Changes to a minibinder against RNA 2',3'-cyclic phosphodiesterase

The binder covered a surface of RNA 2',3'-cyclic phosphodiesterase from Betaproteobacteria where strands bearing aromatic side chains were bordered by loops rich in arginine. All structures and outcomes here came from computational prediction, and none has been tested experimentally.

Target sequence: MPAAERAAAACRLFLALWPTPAERDELLHYQRRWSWPPGAAPIVAERLHLTLHFIGALPRQRLGEVSAGLQVASEPCEVVLDRAEVWPHGLVVLRATSPPAALQQLHGRLGEALQALGLKPEKRRFRPHVTLARRATGSIPPLASVALRWQLSSYTLVESLAGAAGGYLVRQRYD

Starting binder sequence: MSKREKELLKLLQEIAQLKRDFLKKIKKILKNNSGKEAEEKLKESWEIFQIFMHEYAFALDRFL

The two are predicted to dock like this:
């Protein structure tokens, strides 16, 4: 059996808020203001996002069913990324410390939709954040306070593509 | 070793170190705590570990 046929059998998925080009540029400008230690791995522009749910591996034949089942009610809101933290092992994140009720409700509805699809949403507290870098112990944040505003008007189902040409592919946008 | 192979090895070493540190933290929590306090600390540690593992799972995909 050719390996290419087996390689198409699964997709790796997550649900996310995806920055607009303007929001992404603002994140990149903020990220560049940090002093990163040697060996740090700042997250590249194309991978900056706010994860709603990790889904993981899914048989590709289920992608259409799952994509359709993740259409849930979503109310527009503003998410303010307002606290930079260095987590253990040098994960640098920008948190939304006061997430709006609409975001929390969207996360909850998506969790219920995942369960209805026979998938297991993680039972962890929702800690909305954008990862800025890995291996960044000893990084120095910029002195100024931070408040980056994201307008939640949609959420996305995203596939993490394997291989050297990999990346994140938005499979479905939910407006 | 190619640049790509060096980056993959570094990523795998980070994952291995995360798992070792998680186990060490779990052992310390169980040694120093009991009952509900231990349960809460284990739950928090597990939640943070899951966030790290998901970050690294997606980073690893570009090498598969």
């Amino acid at each position: 059996m050719p390996a290419a046929e087996r390689a198409a059998a699964a997709c790796r998925l997550f649900l996310a808020l995806w920055p607009t080009p303007a929001e992404r540029d603002e994140l990149l400008h903020y990220q560049r203001r940090w002093s990163w230690p040697p060996g740090a791995a700042p997250i590249v522009a194309e991978r900056l996002h706010l994860t709603l749910h990790f889904i993981g591996a899914l048989p590709r034949q289920r992608l259409g069913e799952v994509s359709a089942g993740l259409q849930v009610a979503s109310e527009p809101c503003e998410v303010v990324l307002d606290r930079a933290e260095v987590w253990p092992h040098g994960l640098v994140v920008l948190r939304a410390t006061s997430p709006p009720a609409a975001l929390q409700q969207l996360h909850g509805r998506l969790g219920e939709a995942l369960q209805a699809l026979g998938l297991k949403p993680e039972k962890r507290r929702f800690r909305p954040h954008v990862t800025l870098a890995r291996r960044a112990t000893g990084s120095i944040p910029p002195l100024a306070s931070v408040a980056l505003r994201w307008q939640l008007s949609s959420y996305t189902l995203v596939e993490s593509l394997a291989g050297a040409a990999g990346g994140y592919l938005v499979r479905q946008r939910y407006d | 070793m190619s640049k790509r192979e060096k980056e993959l090895l570094k990523l795998l070493q980070e994952i291995a170190q995360l798992k070792r540190d998680f186990l060490k933290k779990i052992k310390k929590i169980l040694k120093n705590n009991s009952g509900k306090e231990a349960e809460e600390k284990l739950k928090e540690s597990w939640e943070i570990f899951q966030i790290f593992m998901h970050e690294y799972a997606f980073a690893l995909d570009r090498f598969l």

The binder had 64 residues in two helices. Its first helix lay against the target's His89, Arg134 and Arg135. Its second ran from the target's Arg124, Arg125 and Arg127, past Trp87 and Leu91, to an aromatic patch formed by Phe14, Phe54 and Tyr168. Every change was made in the binder, and each mutant was compared with the template, meaning the best design up to that point.

1. Changing glutamate 44 to tryptophan and glutamate 47 to lysine was predicted to diminish binding. In the template, both sat on the second helix, where Glu44 only grazed the target's Arg127, while Glu47 lay against the target's Arg124 and formed salt bridges with Arg125 and Arg127. The mutant could not be placed reliably on the target, so its contacts were unknown. Putting a positive charge among arginines was a plausible cause, although the tryptophan may also have contributed. The template was retained.

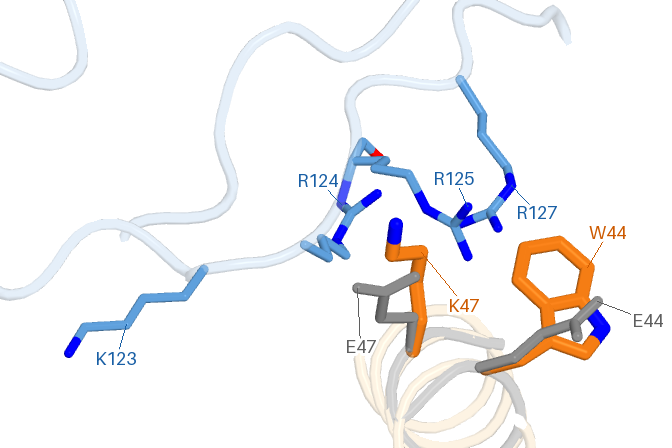
Glutamate 47 to lysine and glutamate 44 to tryptophan, overlaid on the template's pose near the target's Arg124, Arg125 and Arg127, with old side chains in gray, new ones in orange and target residues in blue. Only one of the repeated predictions is pictured each time, with dashes for its possible hydrogen bonds; only those that persist from model to model count as bonds in the text.

2. With glutamate 14 changed to arginine and aspartate 21 to glutamine, predicted affinity decreased. On the first helix, Glu14 had formed salt bridges with the target's Arg134 and Arg135, and Asp21 had hydrogen-bonded to the target's His89. No dependable model of the mutant complex emerged. Arginine at 14 would be expected to turn attraction into repulsion, but its effect could not be separated from that of the glutamine. Neither change was kept.

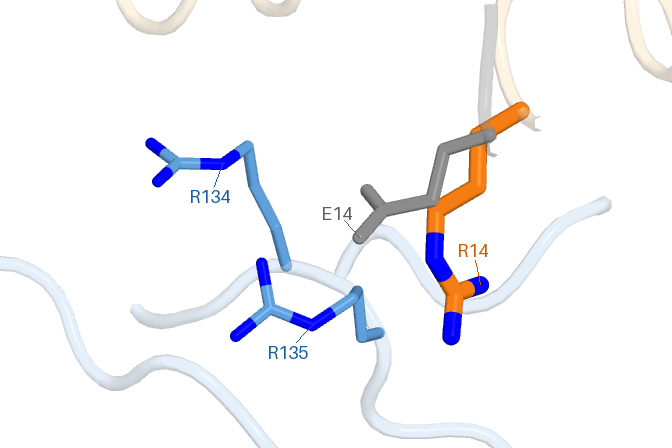
Glutamate 14 to arginine, shown with the target's Arg134 and Arg135.

3. The mutant carrying glutamate 47 to aspartate and phenylalanine 58 to leucine was predicted to bind more tightly. The shorter Asp47 kept the contact with the target's Arg124 and the salt bridge to Arg127, and exchanged the salt bridge to Arg125 for a hydrogen bond to that residue's backbone. Leu58, late in the second helix, still rested on the target's Phe14, Phe54 and Tyr168, but lacked the phenylalanine's contacts with Arg12 and Ser160. The binder's Ile51 also came against the target's Arg127. The smaller side chains may have let the helix sit more snugly, though either could have been responsible. This mutant became the template.

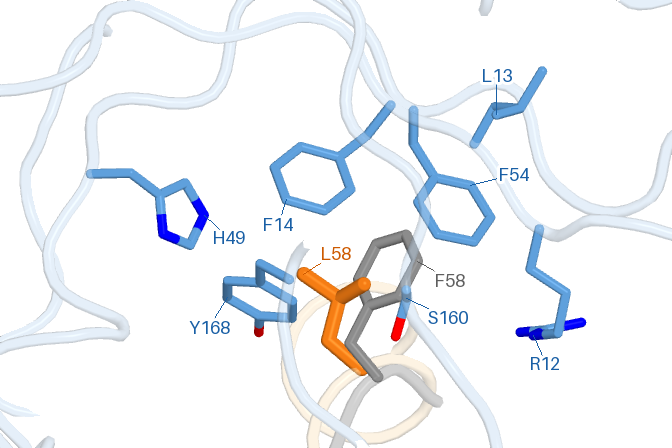
Phenylalanine 58 to leucine, among the target's Arg12, Phe14, Phe54, Ser160 and Tyr168.

4. Glutamate 14 to arginine, together with leucine 58 to alanine, was predicted to diminish binding greatly. The binding position of the mutant was too uncertain to read contacts from. The arginine again replaced an acid paired with the target's Arg134 and Arg135, and alanine's methyl group was probably too small to reach across the target's Phe14, Phe54 and Tyr168 as leucine had. Either or both could account for the result, and the template stood.

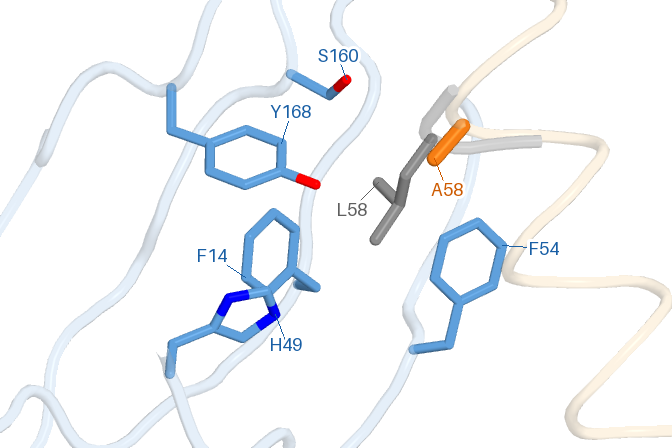
Leucine 58 to alanine, facing the target's Phe14, Phe54 and Tyr168.

5. Predicted affinity decreased sharply when leucine 58 was changed to isoleucine and arginine 62 to glutamate. Near the end of the second helix, Arg62 had made a backbone-to-backbone hydrogen bond with the target's Ala164 and lay close to the like charges of the target's Arg47 and Arg134. An acid might have seemed suitable there, yet the mutant yielded no trustworthy complex. Isoleucine is as large as leucine but branches next to the backbone, which may have fitted the aromatic patch poorly. Neither change was tested alone, and both were dropped.

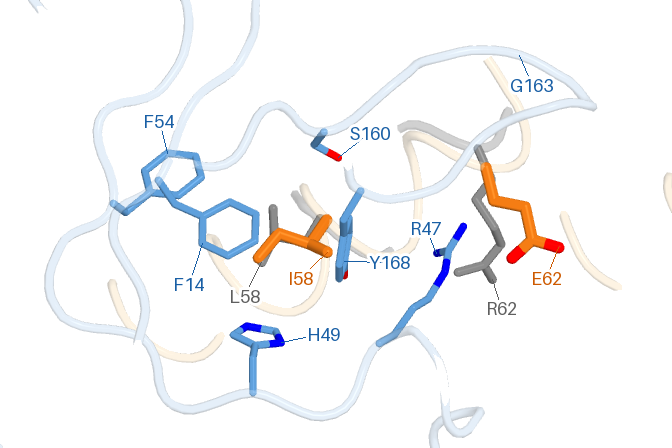
Leucine 58 to isoleucine and arginine 62 to glutamate, with the target's Phe14, Arg47, Phe54 and Tyr168.

6. Changing lysine 43 to glutamine and histidine 54 to glutamate was predicted to boost binding greatly. Both lay on the second helix. Lys43 had made no consistent contact, whereas Gln43 rested against the target's Arg125. His54 had touched the target's Phe54 and Glu122 and hydrogen-bonded to the latter. Glu54 still touched both and, despite sharing Glu122's charge, gained a salt bridge to the target's Arg124. The binder's Trp46 and Asp47 also settled against the target's Arg124 and Arg127, respectively. Both changes made the binder more negative beside an arginine-rich loop, which probably explained their joint effect. They were carried into the new template.

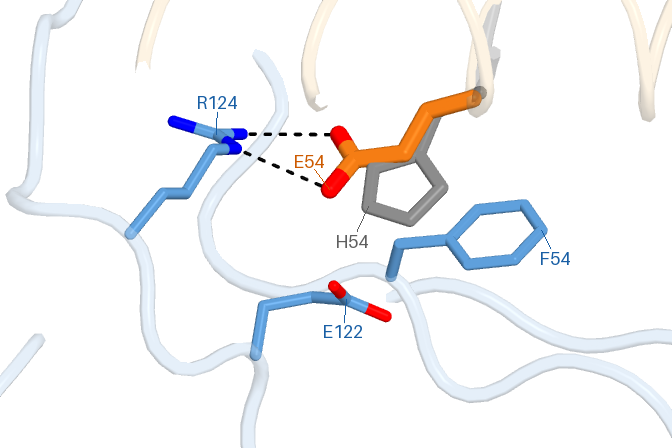
Histidine 54 to glutamate, beside the target's Phe54, Glu122 and Arg124.

7. A mutant with aspartate 21 changed to histidine and leucine 64 to asparagine was predicted to bind more weakly. His21 lay against the target's Pro88 and His89 but lacked the aspartate's hydrogen bond to His89, although the binder's Gln17 gained a backbone hydrogen bond with that residue. At the binder's tail, Asn64 merely brushed the target's Arg12, Ala162 and Gly163, as leucine had. The binder's Trp46 lost contact with the target's Arg124. Losing the aspartate seemed the likelier cause, but this was not isolated. The template was unchanged.

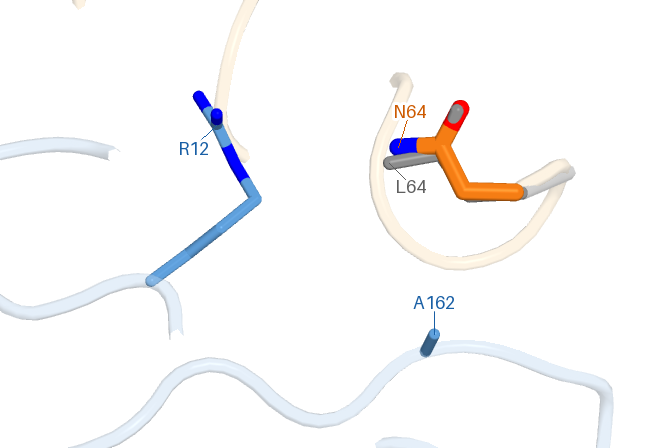
Leucine 64 to asparagine, near the target's Arg12 and Ala162.

8. Glutamine 43 to tryptophan, combined with glutamine 50 to glutamate, produced a large decrease in predicted affinity. On the second helix, Gln50 had lain against the target's Arg124, and Glu50 formed a salt bridge with it. However, Trp43 had no stable contact in place of the glutamine's with the target's Arg125. The binder's Asp47 also lost its packing and backbone hydrogen bond with Arg125, and Trp46 came away from Arg124. A new contact between the binder's Leu58 and the target's Arg12 appeared, but the gains apparently could not offset a looser hold on the arginine loop. Both changes were discarded.

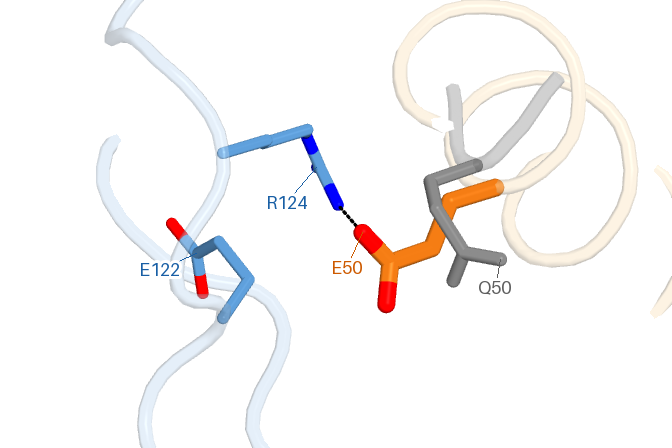
Glutamine 50 to glutamate, with the target's Glu122 and Arg124.

9. Isoleucine 48 to phenylalanine left predicted affinity about the same. In the middle of the second helix, Ile48 had rested on the target's Trp87, and the larger ring reached Arg127 as well. Meanwhile the binder's Asp21 lost its hydrogen bond to the target's His89. The gain and loss may have balanced, and the template kept its isoleucine.

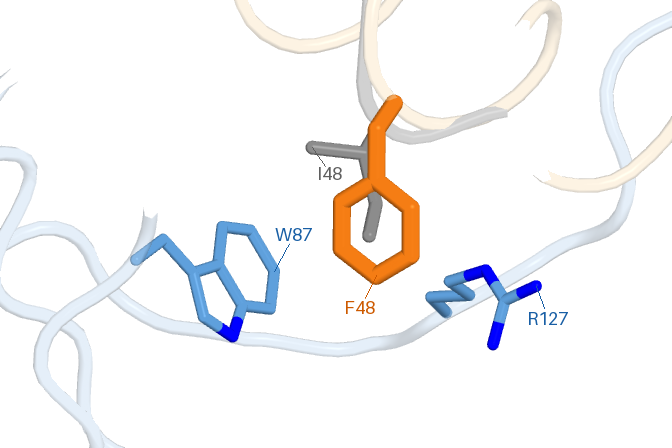
Isoleucine 48 to phenylalanine, next to the target's Trp87 and Arg127.

10. Leucine 18 to isoleucine was predicted to boost binding. Either side chain lay against the target's His89 from the first helix, and the only new contact was between the binder's Glu55 and the target's Arg134. The different branching may have adjusted how the helices sat, but the contacts did not clearly explain the gain. The mutant was adopted as the template.

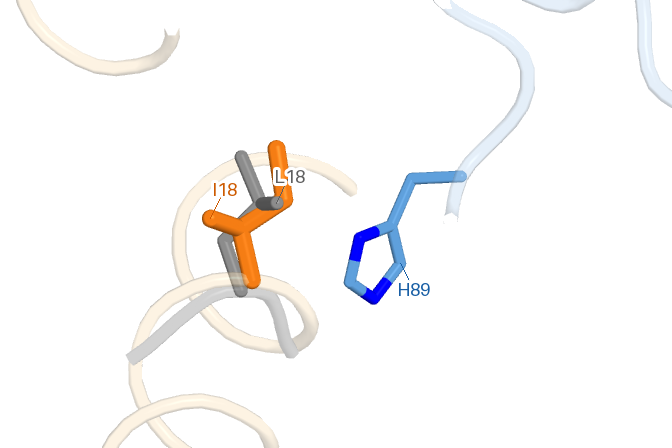
Leucine 18 to isoleucine, beside the target's His89.

11. With isoleucine 18 changed to lysine and glutamate 54 to tryptophan, the binder was predicted to bind far more weakly. The mutant had no well-defined placement on the target. Lysine put a charge where a hydrophobic side chain had met the target's His89. Tryptophan could not reproduce the glutamate's salt bridge to the target's Arg124 and may have crowded the target's Phe54. Their separate effects were unknown, and neither was carried forward.

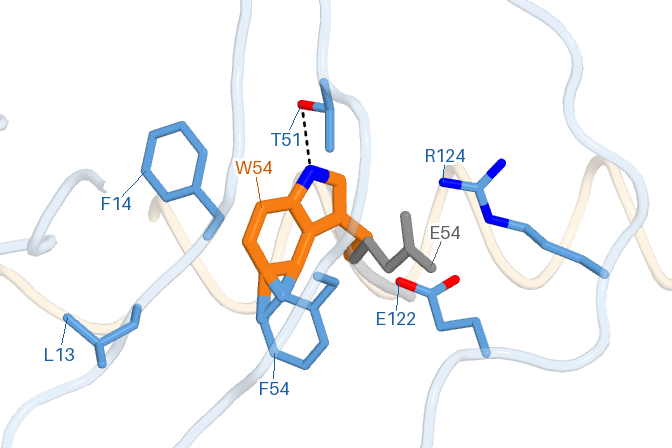
Glutamate 54 to tryptophan, near the target's Phe54, Glu122 and Arg124.

12. Changing lysine 10 to glutamine and aspartate 47 to tryptophan was predicted to diminish binding severely. On the first helix, Gln10 stayed against the target's Arg135 without the lysine's like charge, which would ordinarily be favorable. Trp47 touched the target's Trp87, Arg124 and Arg127 and made backbone hydrogen bonds in the loop, but the aspartate's salt bridges to Arg125 and Arg127 were gone. The binder's Glu44 picked up a salt bridge to Arg127, while its Glu40 and Gln43 let go of Arg125 and its Trp46 left Arg124. Replacing a small acid with a bulky neutral ring probably caused most of the loss, though it was not tested alone. The template was retained.

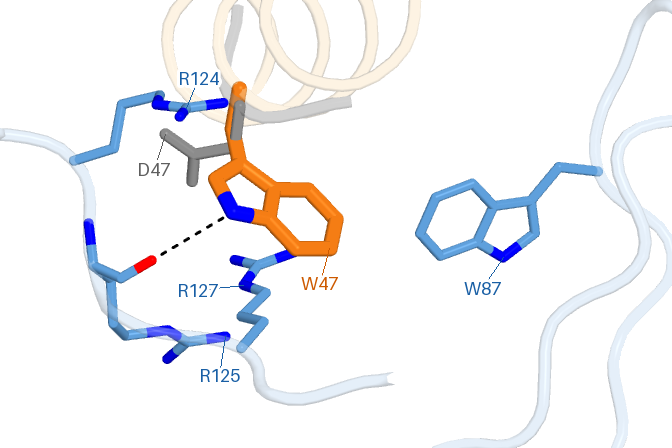
Aspartate 47 to tryptophan, among the target's Trp87, Arg124, Arg125 and Arg127.

13. Isoleucine 48 to phenylalanine, paired with phenylalanine 52 to isoleucine, made little difference to predicted affinity. These positions lay one helical turn apart. Phe48 extended from the target's Trp87 to Pro88 and Arg127, while Ile52 touched only Pro88, giving up the phenylalanine's contacts with Trp87, His89 and Leu91. The binder's Ile51, Glu55 and Ala57 lost contact with the target's Arg127, Arg134 and Phe54, respectively. The hydrophobic surface around Trp87 seemed to tolerate the rearrangement, but the pair was not kept.

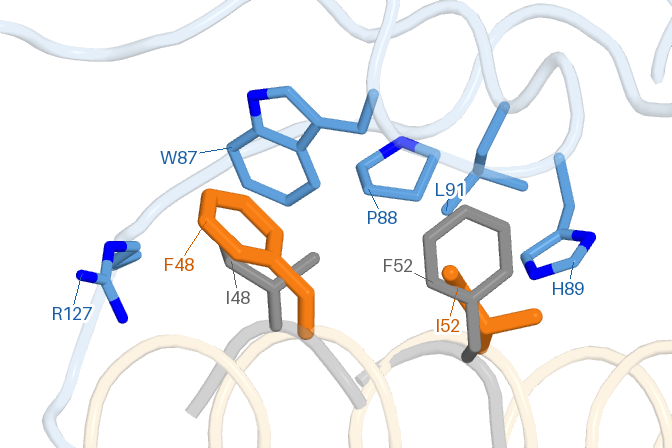
Phenylalanine 52 to isoleucine and isoleucine 48 to phenylalanine, with the target's Trp87, Pro88, His89, Leu91 and Arg127.

14. Isoleucine 48 to phenylalanine alone, now in the template containing Ile18, was predicted to bind about as tightly as that template. The ring again touched the target's Trp87 and Arg127, and the binder's Phe52 gained contact with the target's Pro88. In exchange, the binder's Asp21 lost its hydrogen bond to the target's His89, and Glu55 parted from the target's Arg134. Extra bulk here appeared to redistribute contacts without net benefit, so Ile48 stayed.

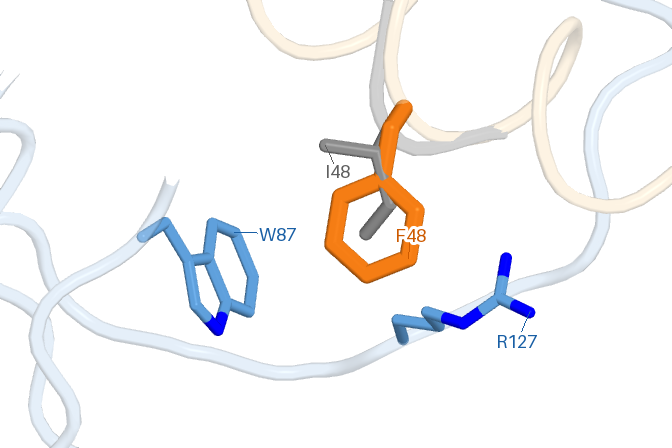
Isoleucine 48 to phenylalanine, shown with the target's Trp87 and Arg127.

15. Predicted affinity was essentially unchanged by glutamate 14 to aspartate. The shorter acid kept the salt bridge to the target's Arg135, but no longer lay against that residue or paired with Arg134. Together with the mutants carrying arginine here, this suggested that negative charge mattered more than reach. The template kept Glu14.

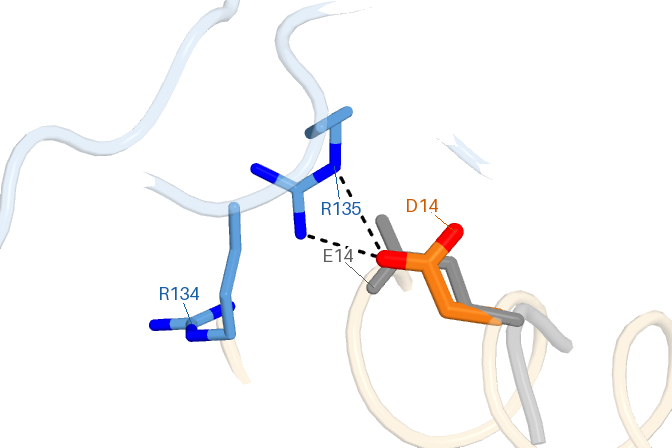
Glutamate 14 to aspartate, facing the target's Arg134 and Arg135.

16. Leucine 58 to valine was predicted to diminish binding. Of the target's Phe14, Phe54 and Tyr168, valine reached only Tyr168. The binder's Ala57 also lost the target's Phe54, and Glu55 lost the target's Arg134. This single change indicated that a short side chain, branched next to the backbone, filled the aromatic patch poorly, consistent with the mutants carrying alanine or isoleucine. Leu58 was retained.

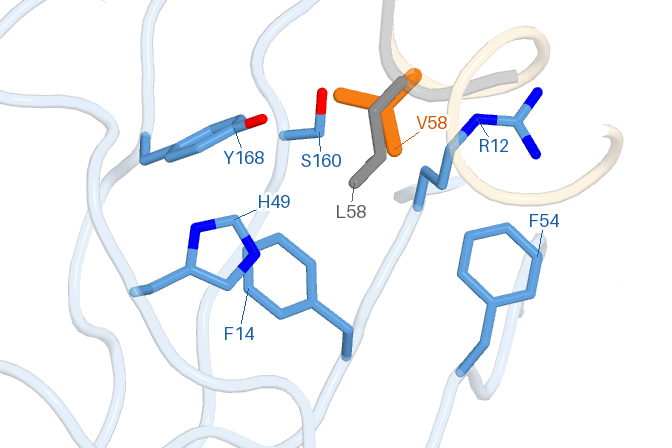
Leucine 58 to valine, near the target's Phe14, Phe54 and Tyr168.

The best design overall was mutant 10, which was predicted to bind far more tightly than the starting binder and had a confidently modelled interface. It combined leucine 18 to isoleucine, lysine 43 to glutamine, glutamate 47 to aspartate, histidine 54 to glutamate and phenylalanine 58 to leucine.

Final binder sequence: MSKREKELLKLLQEIAQIKRDFLKKIKKILKNNSGKEAEEKLQESWDIFQIFMEEYALALDRFL

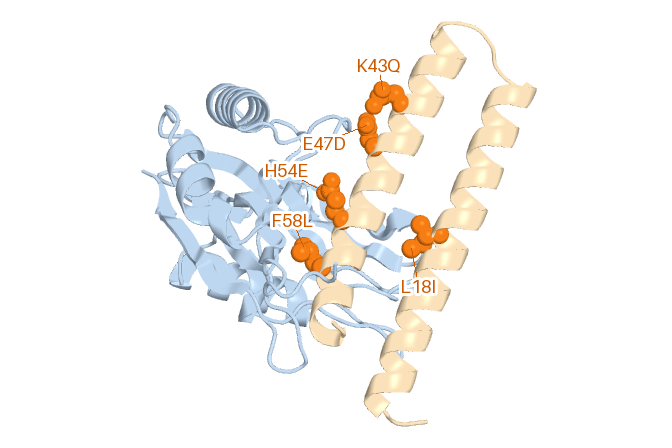
The final complex, with the target in pale blue, the binder in pale orange and the side chains that differ from the start as orange spheres.

Against this target, the predictions favored a binder that met the arginine loops with acids and covered the aromatic surface with well-fitted hydrophobic side chains. At the target's Arg124, Arg125 and Arg127, they favored Asp47 and Glu54 with a neutral Gln43, although each was introduced alongside another change. At the target's Arg134 and Arg135, either acid served at binder position 14. Leucine was the preferred side chain at 58 for the target's Phe14, Phe54 and Tyr168, and isoleucine at 18 for His89, beside the hydrogen-bonding Asp21. The binder's Ile48, Ile51 and Phe52 covered the target's Trp87, with some freedom at 48 and 52. The binder's Glu55 and Asp61, never varied, added a hydrogen bond to the target's Thr131 and a salt bridge to its Arg12, respectively.

The predictions disfavored valine at 58 and, on the evidence of paired changes only, alanine or isoleucine there, positive charge at 14, 18 or 47, loss of Asp21, and tryptophan at 43, 44, 47 or 54. They favored preserving the whole network of contacts around the target's Arg124 and Arg125 over adding a salt bridge or a larger ring at its expense.